Scientist: How does the starting design sit on its target, a DUF721 domain-containing protein from Burkholderiales?

Target: MIPLEQAVRASTVLSAITQRVAQSQQLLQLTLPLLPPTLRDQVAAGPLDDGVWCVLVNNPAASSKLRQLAPTLLQALQSSGQPVASLRIKVRQHAAG

Starting binder: SSEKDKKKLIKLIKYYRKIYEEYLGEWINAFANNDADEEDIKMAKKLVKETKEFKKVIKKLEKLL

This is the structural model for those sequences.
Amino acid sequence: MIPLEQAVRASTVLSAITQRVAQSQQLLQLTLPLLPPTLRDQVAAGPLDDGVWCVLVNNPAASSKLRQLAPTLLQALQSSGQPVASLRIKVRQHAAG
Amino acid sequence: SSEKDKKKLIKLIKYYRKIYEEYLGEWINAFANNDADEEDIKMAKKLVKETKEFKKVIKKLEKLL
């Protein structure tokens, strides 16, 4: 297989993963206006797979606040046509930041 | 031309390395917590498998330059 043909095939696999990242970022952008201002900089987009969307939070206090809002956020996302069946919340390890 | 295609490949590799470094790595780290439940473990295993494939493809592309 010549190098360029191999690169083209590999880019198709890579683009599928990057599209999932972009979809997760879109979901985050839709939820940010629904959050209290002080929570907005404590959340980040996480994995999206098979209708399960994970939202990353910086600490347990932010997790508690987001958990209280989760049913409202999920309903808003579904009302806007997003294919999300459930929302999960994970506290992230923010070692680099 | 062949040189134009090579420049496109270099740009794609840089873009995909950025995706790995800024998103996929952080997502895997989020599941390093002790509070993982069964669904977290299932999602983490799938994410780790996909990330390994992503990294292997990037490395293969880099070797073609």

Colleague: Its two helices cover a helical stretch of the target that includes Leu14, Ile17, Thr18 and Val21. Binder Trp27 reaches the target's strands, and acidic side chains pair with target Arg88 and Lys90. All structures and binding effects here are computed, not measured.

Scientist: Call the best design so far the parent. How does Tyr16 to Arg alter the interaction?

Colleague: The predicted interaction is greatly diminished, and no reliable pose emerges. Tyr16 lies against target Leu14 and Thr18, a largely nonpolar patch that probably suits a ring better than a charge.

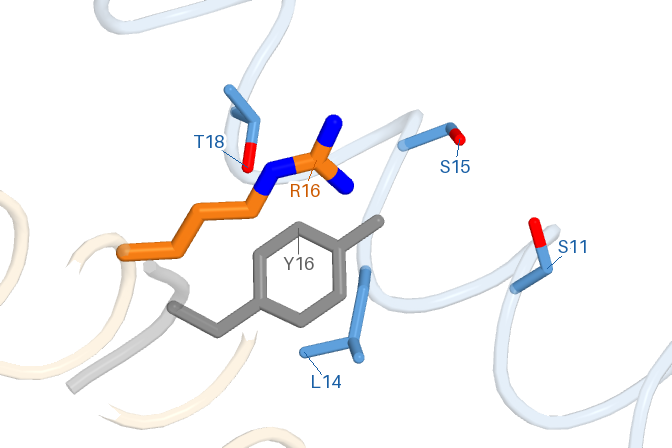
Tyr16 to Arg near target Leu14 and Thr18, with the old side chain gray, the new one orange and target residues blue. In every panel, a dashed line is a polar contact in that particular model; some don't hold up in repeat predictions, and the text doesn't count them.

Scientist: What happens to affinity with Asp5 to Thr, Ala30 to Lys and Lys46 to Ala?

Colleague: Predicted affinity falls sharply, again without a trustworthy pose. In the parent, Ala30 rests on target Leu56 and Lys46 pairs with target Asp49. A long cation near the target's basic residues could hurt, as could losing that salt bridge.

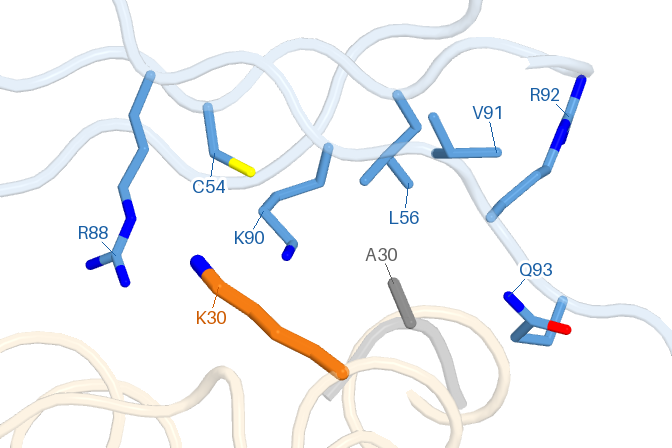
Ala30 to Lys, with target Leu56, Lys90 and Arg92.

Scientist: How does Met43 to His look for binding?

Colleague: Unremarkable, with predicted binding about the same. The side chain trades target Pro47 and Cys54 for Asp49, perhaps an even exchange. The parent stays.

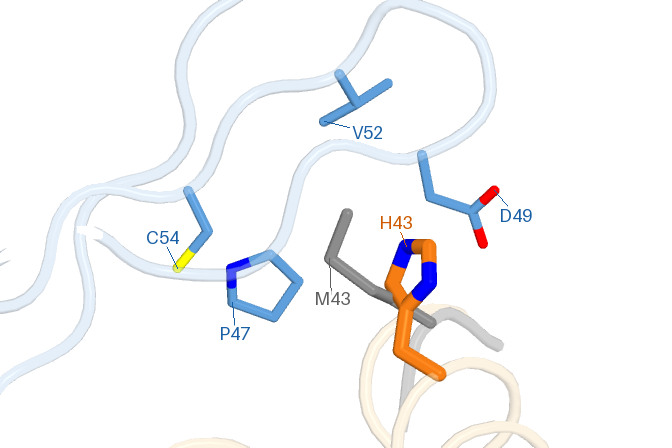
Met43 to His, with target Pro47, Asp49 and Cys54.

Scientist: How do Asp37 to Arg, Glu50 to Asp and Leu64 to Ile affect the interaction?

Colleague: They leave it essentially unaltered in the model, so none is kept. Arg37 gives up the salt bridge to target Arg88, and Ile64 loses the packing on target Gln6. Asp50 still pairs with target Arg20 and adds contact with Ile17. Gains and losses may cancel.

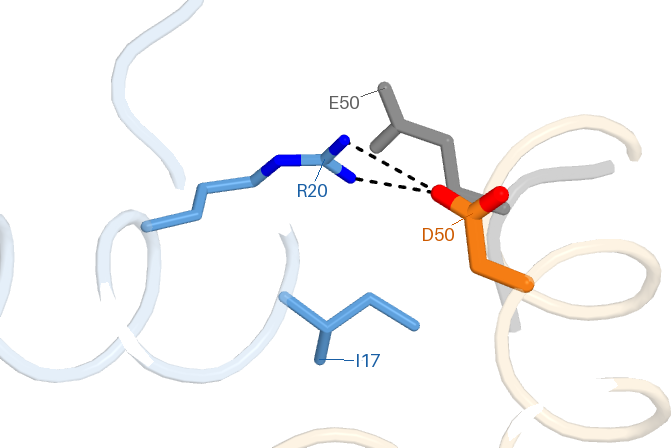
Glu50 to Asp, with target Ile17 and Arg20.

Scientist: What does Val57 to Gly do to affinity?

Colleague: Predicted affinity rises, and this mutant becomes the parent. Valine packs against target Ala10 and Leu14, which glycine only grazes, but binder Leu61 now reaches Leu14. Glycine usually costs helix stability, yet removing bulk here may let the helices settle together better.

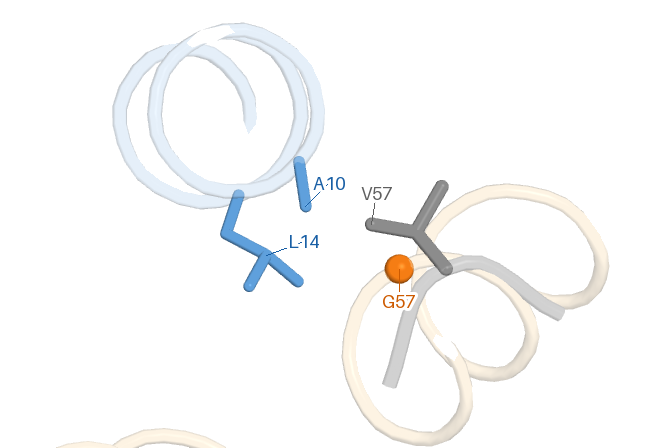
Val57 to Gly, with target Ala10 and Leu14.

Scientist: How about Tyr23 to Trp, Trp27 to Ser and Phe31 to Trp?

Colleague: Poor; modelled binding deteriorates. The pose shifts, and position 23 leaves target Val21 and Gln25 for the strands around Leu56. Ser27 loses tryptophan's broad packing and its hydrogen bond to the target Ala45 backbone, while Trp31 finds no stable contact. These rings may help hold the binder in register.

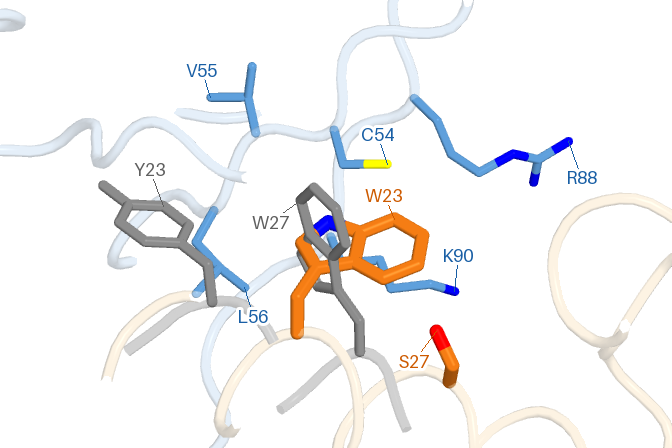
Tyr23 to Trp and Trp27 to Ser near target Cys54, Leu56 and Lys90, with the old binder overlaid on the new pose.

Scientist: How do Asp5 to Glu, Leu47 to Val and Leu61 to Pro change the interaction?

Colleague: It is expected to weaken drastically, and no dependable pose is found. Leu61 covers target Ala7, Ala10 and Leu14, whereas the other two contribute little contact. Proline disrupts helices, making it the likeliest cause, though it isn't tested alone.

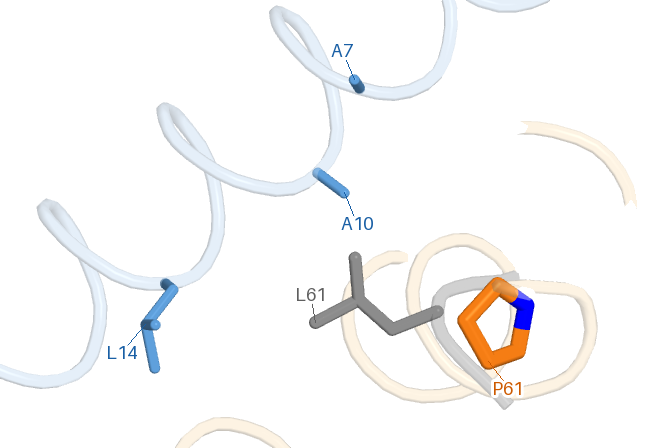
Leu61 to Pro, with target Ala7, Ala10 and Leu14.

Scientist: What happens to affinity with Trp27 to Phe, Ala30 to Phe and Gly57 to Ser?

Colleague: Predicted affinity drops steeply. Phe27 lacks the ring NH that bonds to the target Ala45 backbone, and it loses target Ser24 too. Phe30 and Ser57 both touch more of the target than their predecessors, so extra contact doesn't guarantee a better fit.

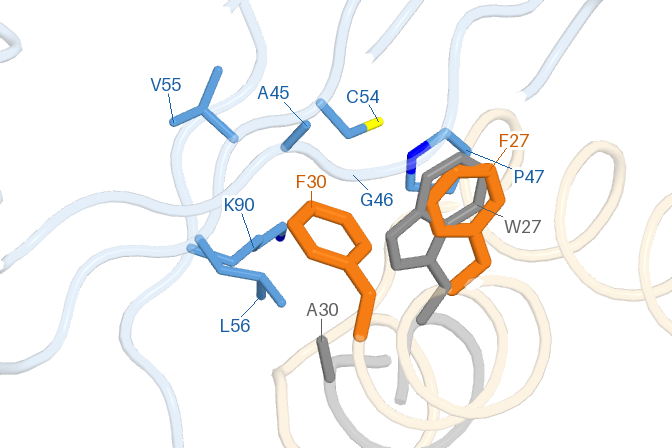
Trp27 to Phe and Ala30 to Phe, with target Ala45, Pro47, Cys54 and Leu56.

Scientist: How does Phe31 to Tyr look?

Colleague: Unfavorable; computed binding worsens. Both rings sit on target Pro47, Cys54 and Lys90, so their contacts don't explain it. The added hydroxyl may be awkward to bury, and binder Met43 also slips off target Val52.

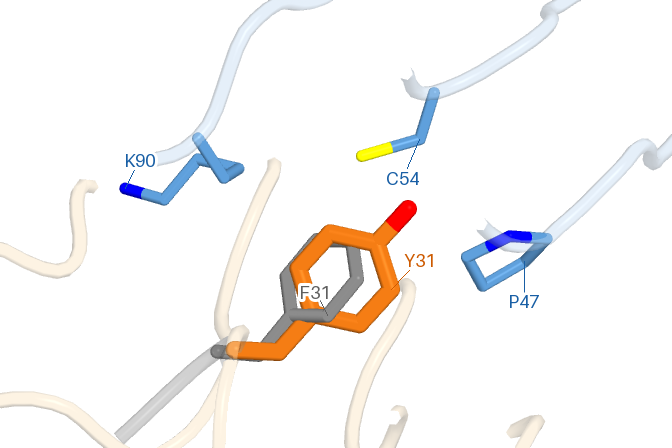
Phe31 to Tyr, with target Pro47, Cys54 and Lys90.

Scientist: How does Ala36 to Ser alter the interaction?

Colleague: The predicted interaction is much the same, and the parent stays. Neither side chain makes lasting contact with the target from this loop position.

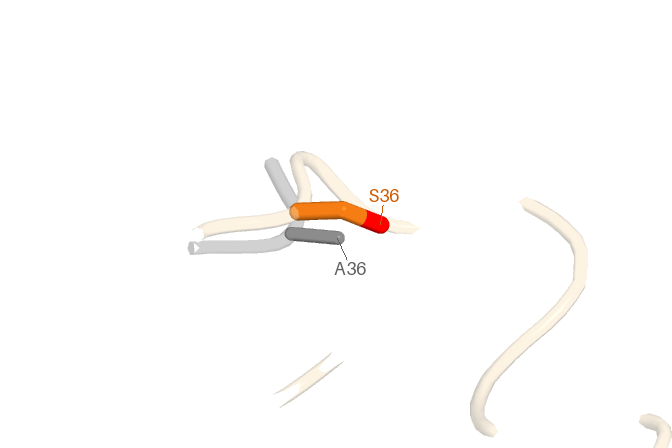
Ala36 to Ser, with no target residue near enough to draw.

Scientist: Where does affinity go with Tyr16 to Phe, Leu24 to Val and Lys46 to Tyr?

Colleague: Far down, by prediction. Phe16 keeps target Leu14 and adds Ser11 and Thr18. However, the shorter Val24 no longer reaches target Ile17, and Tyr46 forfeits the salt bridge to target Asp49. Either loss could matter.

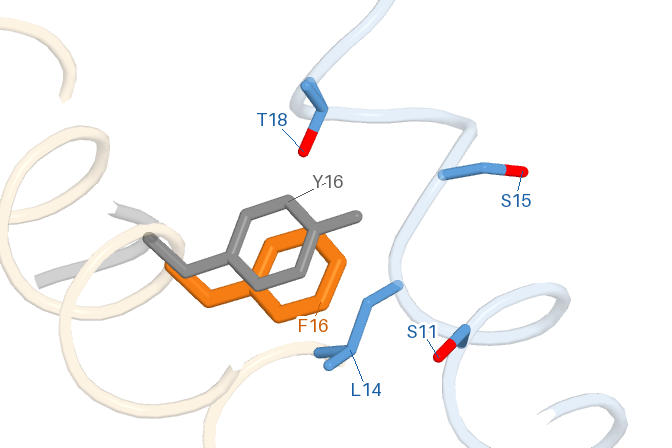
Tyr16 to Phe, with target Ser11, Leu14 and Thr18.

Scientist: How do Asp5 to Ala, Ala30 to Gly and Asp37 to Glu look?

Colleague: Poor; predicted binding declines. Position 5 stays off the interface, and Glu37 keeps the salt bridge to target Arg88. Gly30 lacks the methyl that rests on target Leu56 and may loosen its helix, which makes it the main suspect.

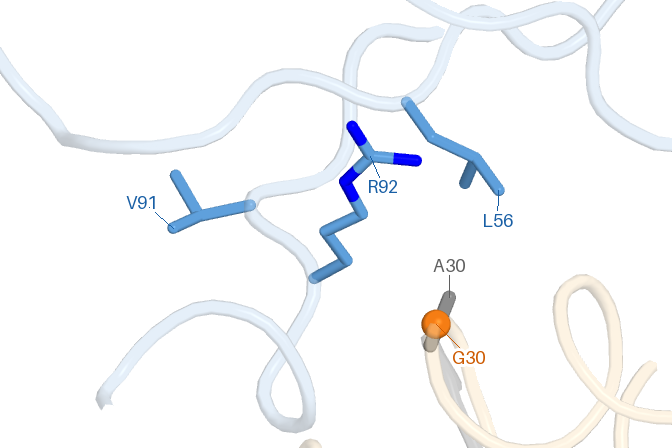
Ala30 to Gly, with target Leu56, Val91 and Arg92.

Scientist: How do Tyr23 to His, Asn33 to Gln and Lys60 to Val alter the interaction?

Colleague: The modelled interaction is enhanced, and all three carry forward. His23 preserves the packing on target Val21 and the hydrogen bond to Gln25. The longer Gln33 settles on target Gln93, and Val60 fits against target Gln6 and Ala10, where lysine hardly makes contact. No single swap can take the credit.

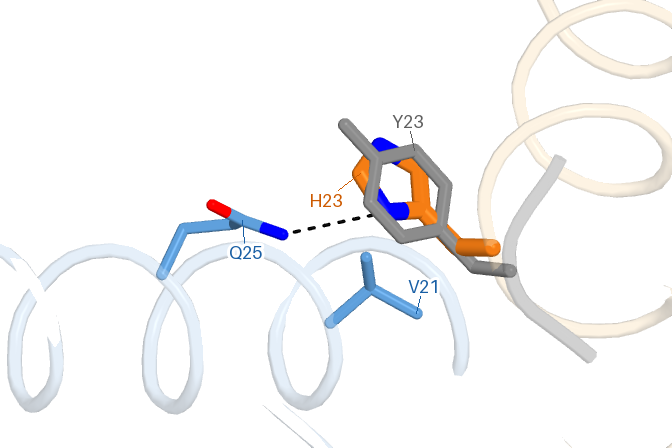
Tyr23 to His, with target Val21 and Gln25.

Scientist: What happens to affinity with Ile19 to Gln?

Colleague: Predicted affinity falls. Both side chains touch target Thr18, but a polar amide is probably a poorer partner for its methyl group and for nearby Val21.

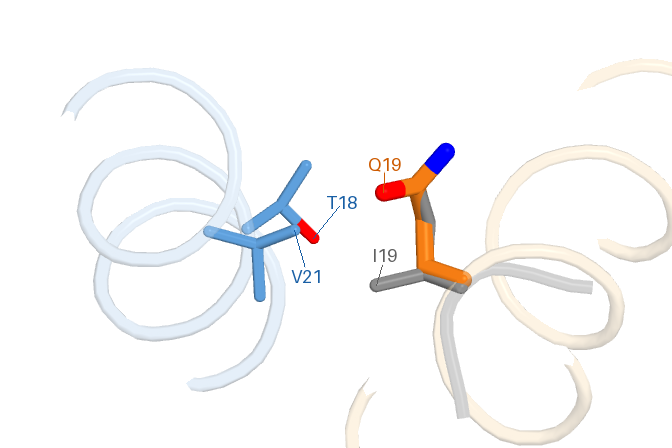
Ile19 to Gln, with target Thr18 and Val21.

Scientist: How do Ala30 to Ser, Leu47 to Ser and Gly57 to Pro look?

Colleague: Very poor; modelled binding deteriorates badly. Ser30 keeps target Leu56 and adds Arg92, but Ser47 largely lets go of target Pro47. Pro57 gains packing on target Ala10, Val13 and Leu14, yet may strain the binder's second helix. The effects can't be separated.

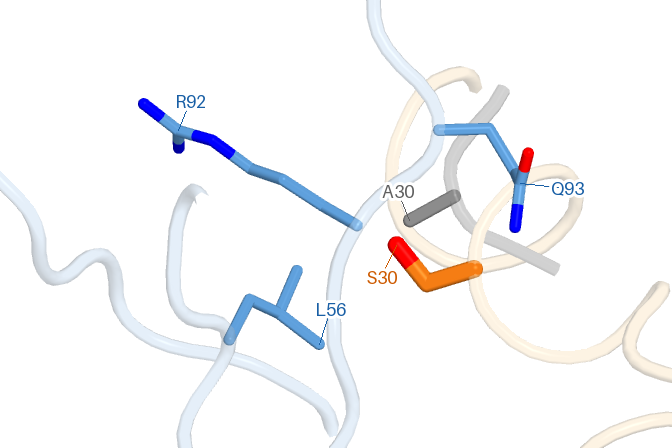
Ala30 to Ser, with target Leu56, Arg92 and Gln93.

Scientist: How does Glu50 to Met alter the interaction?

Colleague: The predicted interaction is enhanced, making this mutant the parent. It trades a salt bridge with target Arg20 for packing on Ile17. Nonpolar contact may be worth more here than an ion pair competing with water. The earlier Asp50 also touches Ile17, but remains charged. Elsewhere, binder Gln33 gains a hydrogen bond to the target Val91 backbone, while His23 loses its bond to Gln25.

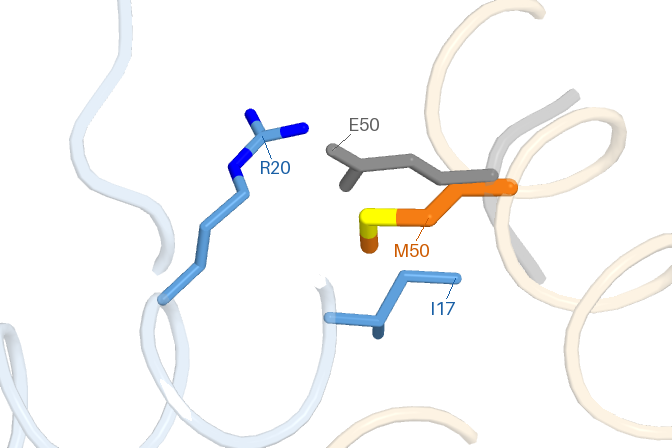
Glu50 to Met, with target Ile17 and Arg20.

Scientist: What happens to affinity with Tyr15 to Phe, Ala36 to Ser and Glu39 to Asp?

Colleague: Predicted affinity holds about steady, so the parent stays. Phe15 lies on target Thr18 as tyrosine does, suggesting the hydroxyl is dispensable. Ser36 only brushes target Lys90, and either acid at 39 is marginal to target Arg88.

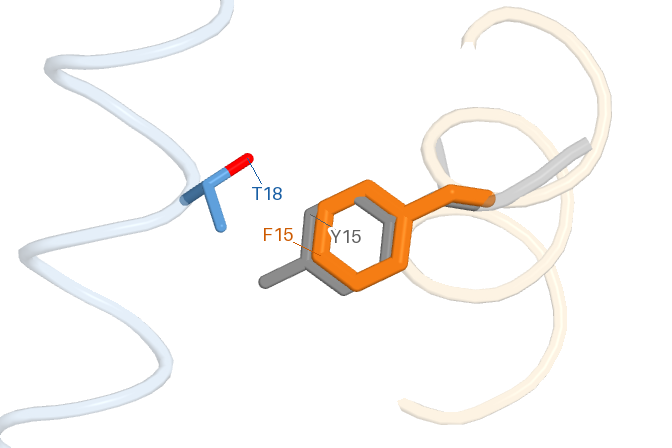
Tyr15 to Phe, with target Thr18.

Scientist: Which design is best overall?

Colleague: The one combining Tyr23 to His, Asn33 to Gln, Glu50 to Met, Val57 to Gly and Lys60 to Val. It is predicted to bind far better than the start, with a confidently modelled interface.

Final binder: SSEKDKKKLIKLIKYYRKIYEEHLGEWINAFAQNDADEEDIKMAKKLVKMTKEFKKGIKVLEKLL

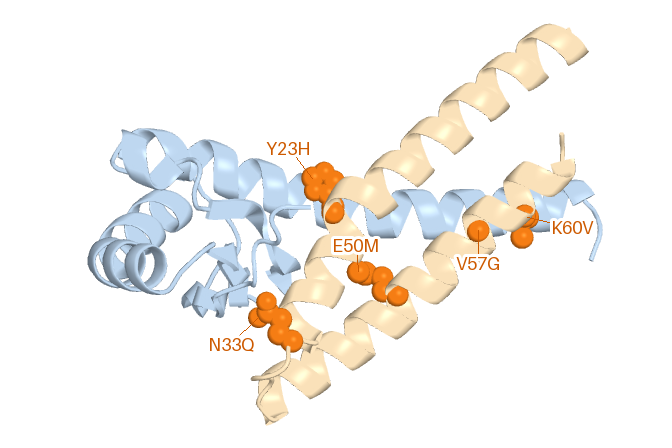
The final complex, with the target pale blue, the binder pale orange and the changed side chains as orange spheres.

Scientist: So what does this target want from a binder?

Colleague: The predictions favor a mostly nonpolar face against its Leu14, Ile17, Thr18 and Val21. The binder supplies rings at 15 and 16, Ile19, Leu24, Met50, Phe54 and Leu61, with glycine leaving room at 57. Against the target's strands, they favor Trp27 with its backbone hydrogen bond, a small Ala30 and an unsubstituted Phe31. His23, Gln33 and Val60 help as a set.

At the rim, the best model pairs binder Asp37 and Asp40 with the target's Arg88 and Lys90 patch, and binder Lys46 with target Asp49. The predictions argue against arginine at 16, glutamine at 19 and tyrosine at 31. Less certainly, since those swaps come in groups, they disfavor replacing Trp27 or Ala30, or putting proline in the second helix.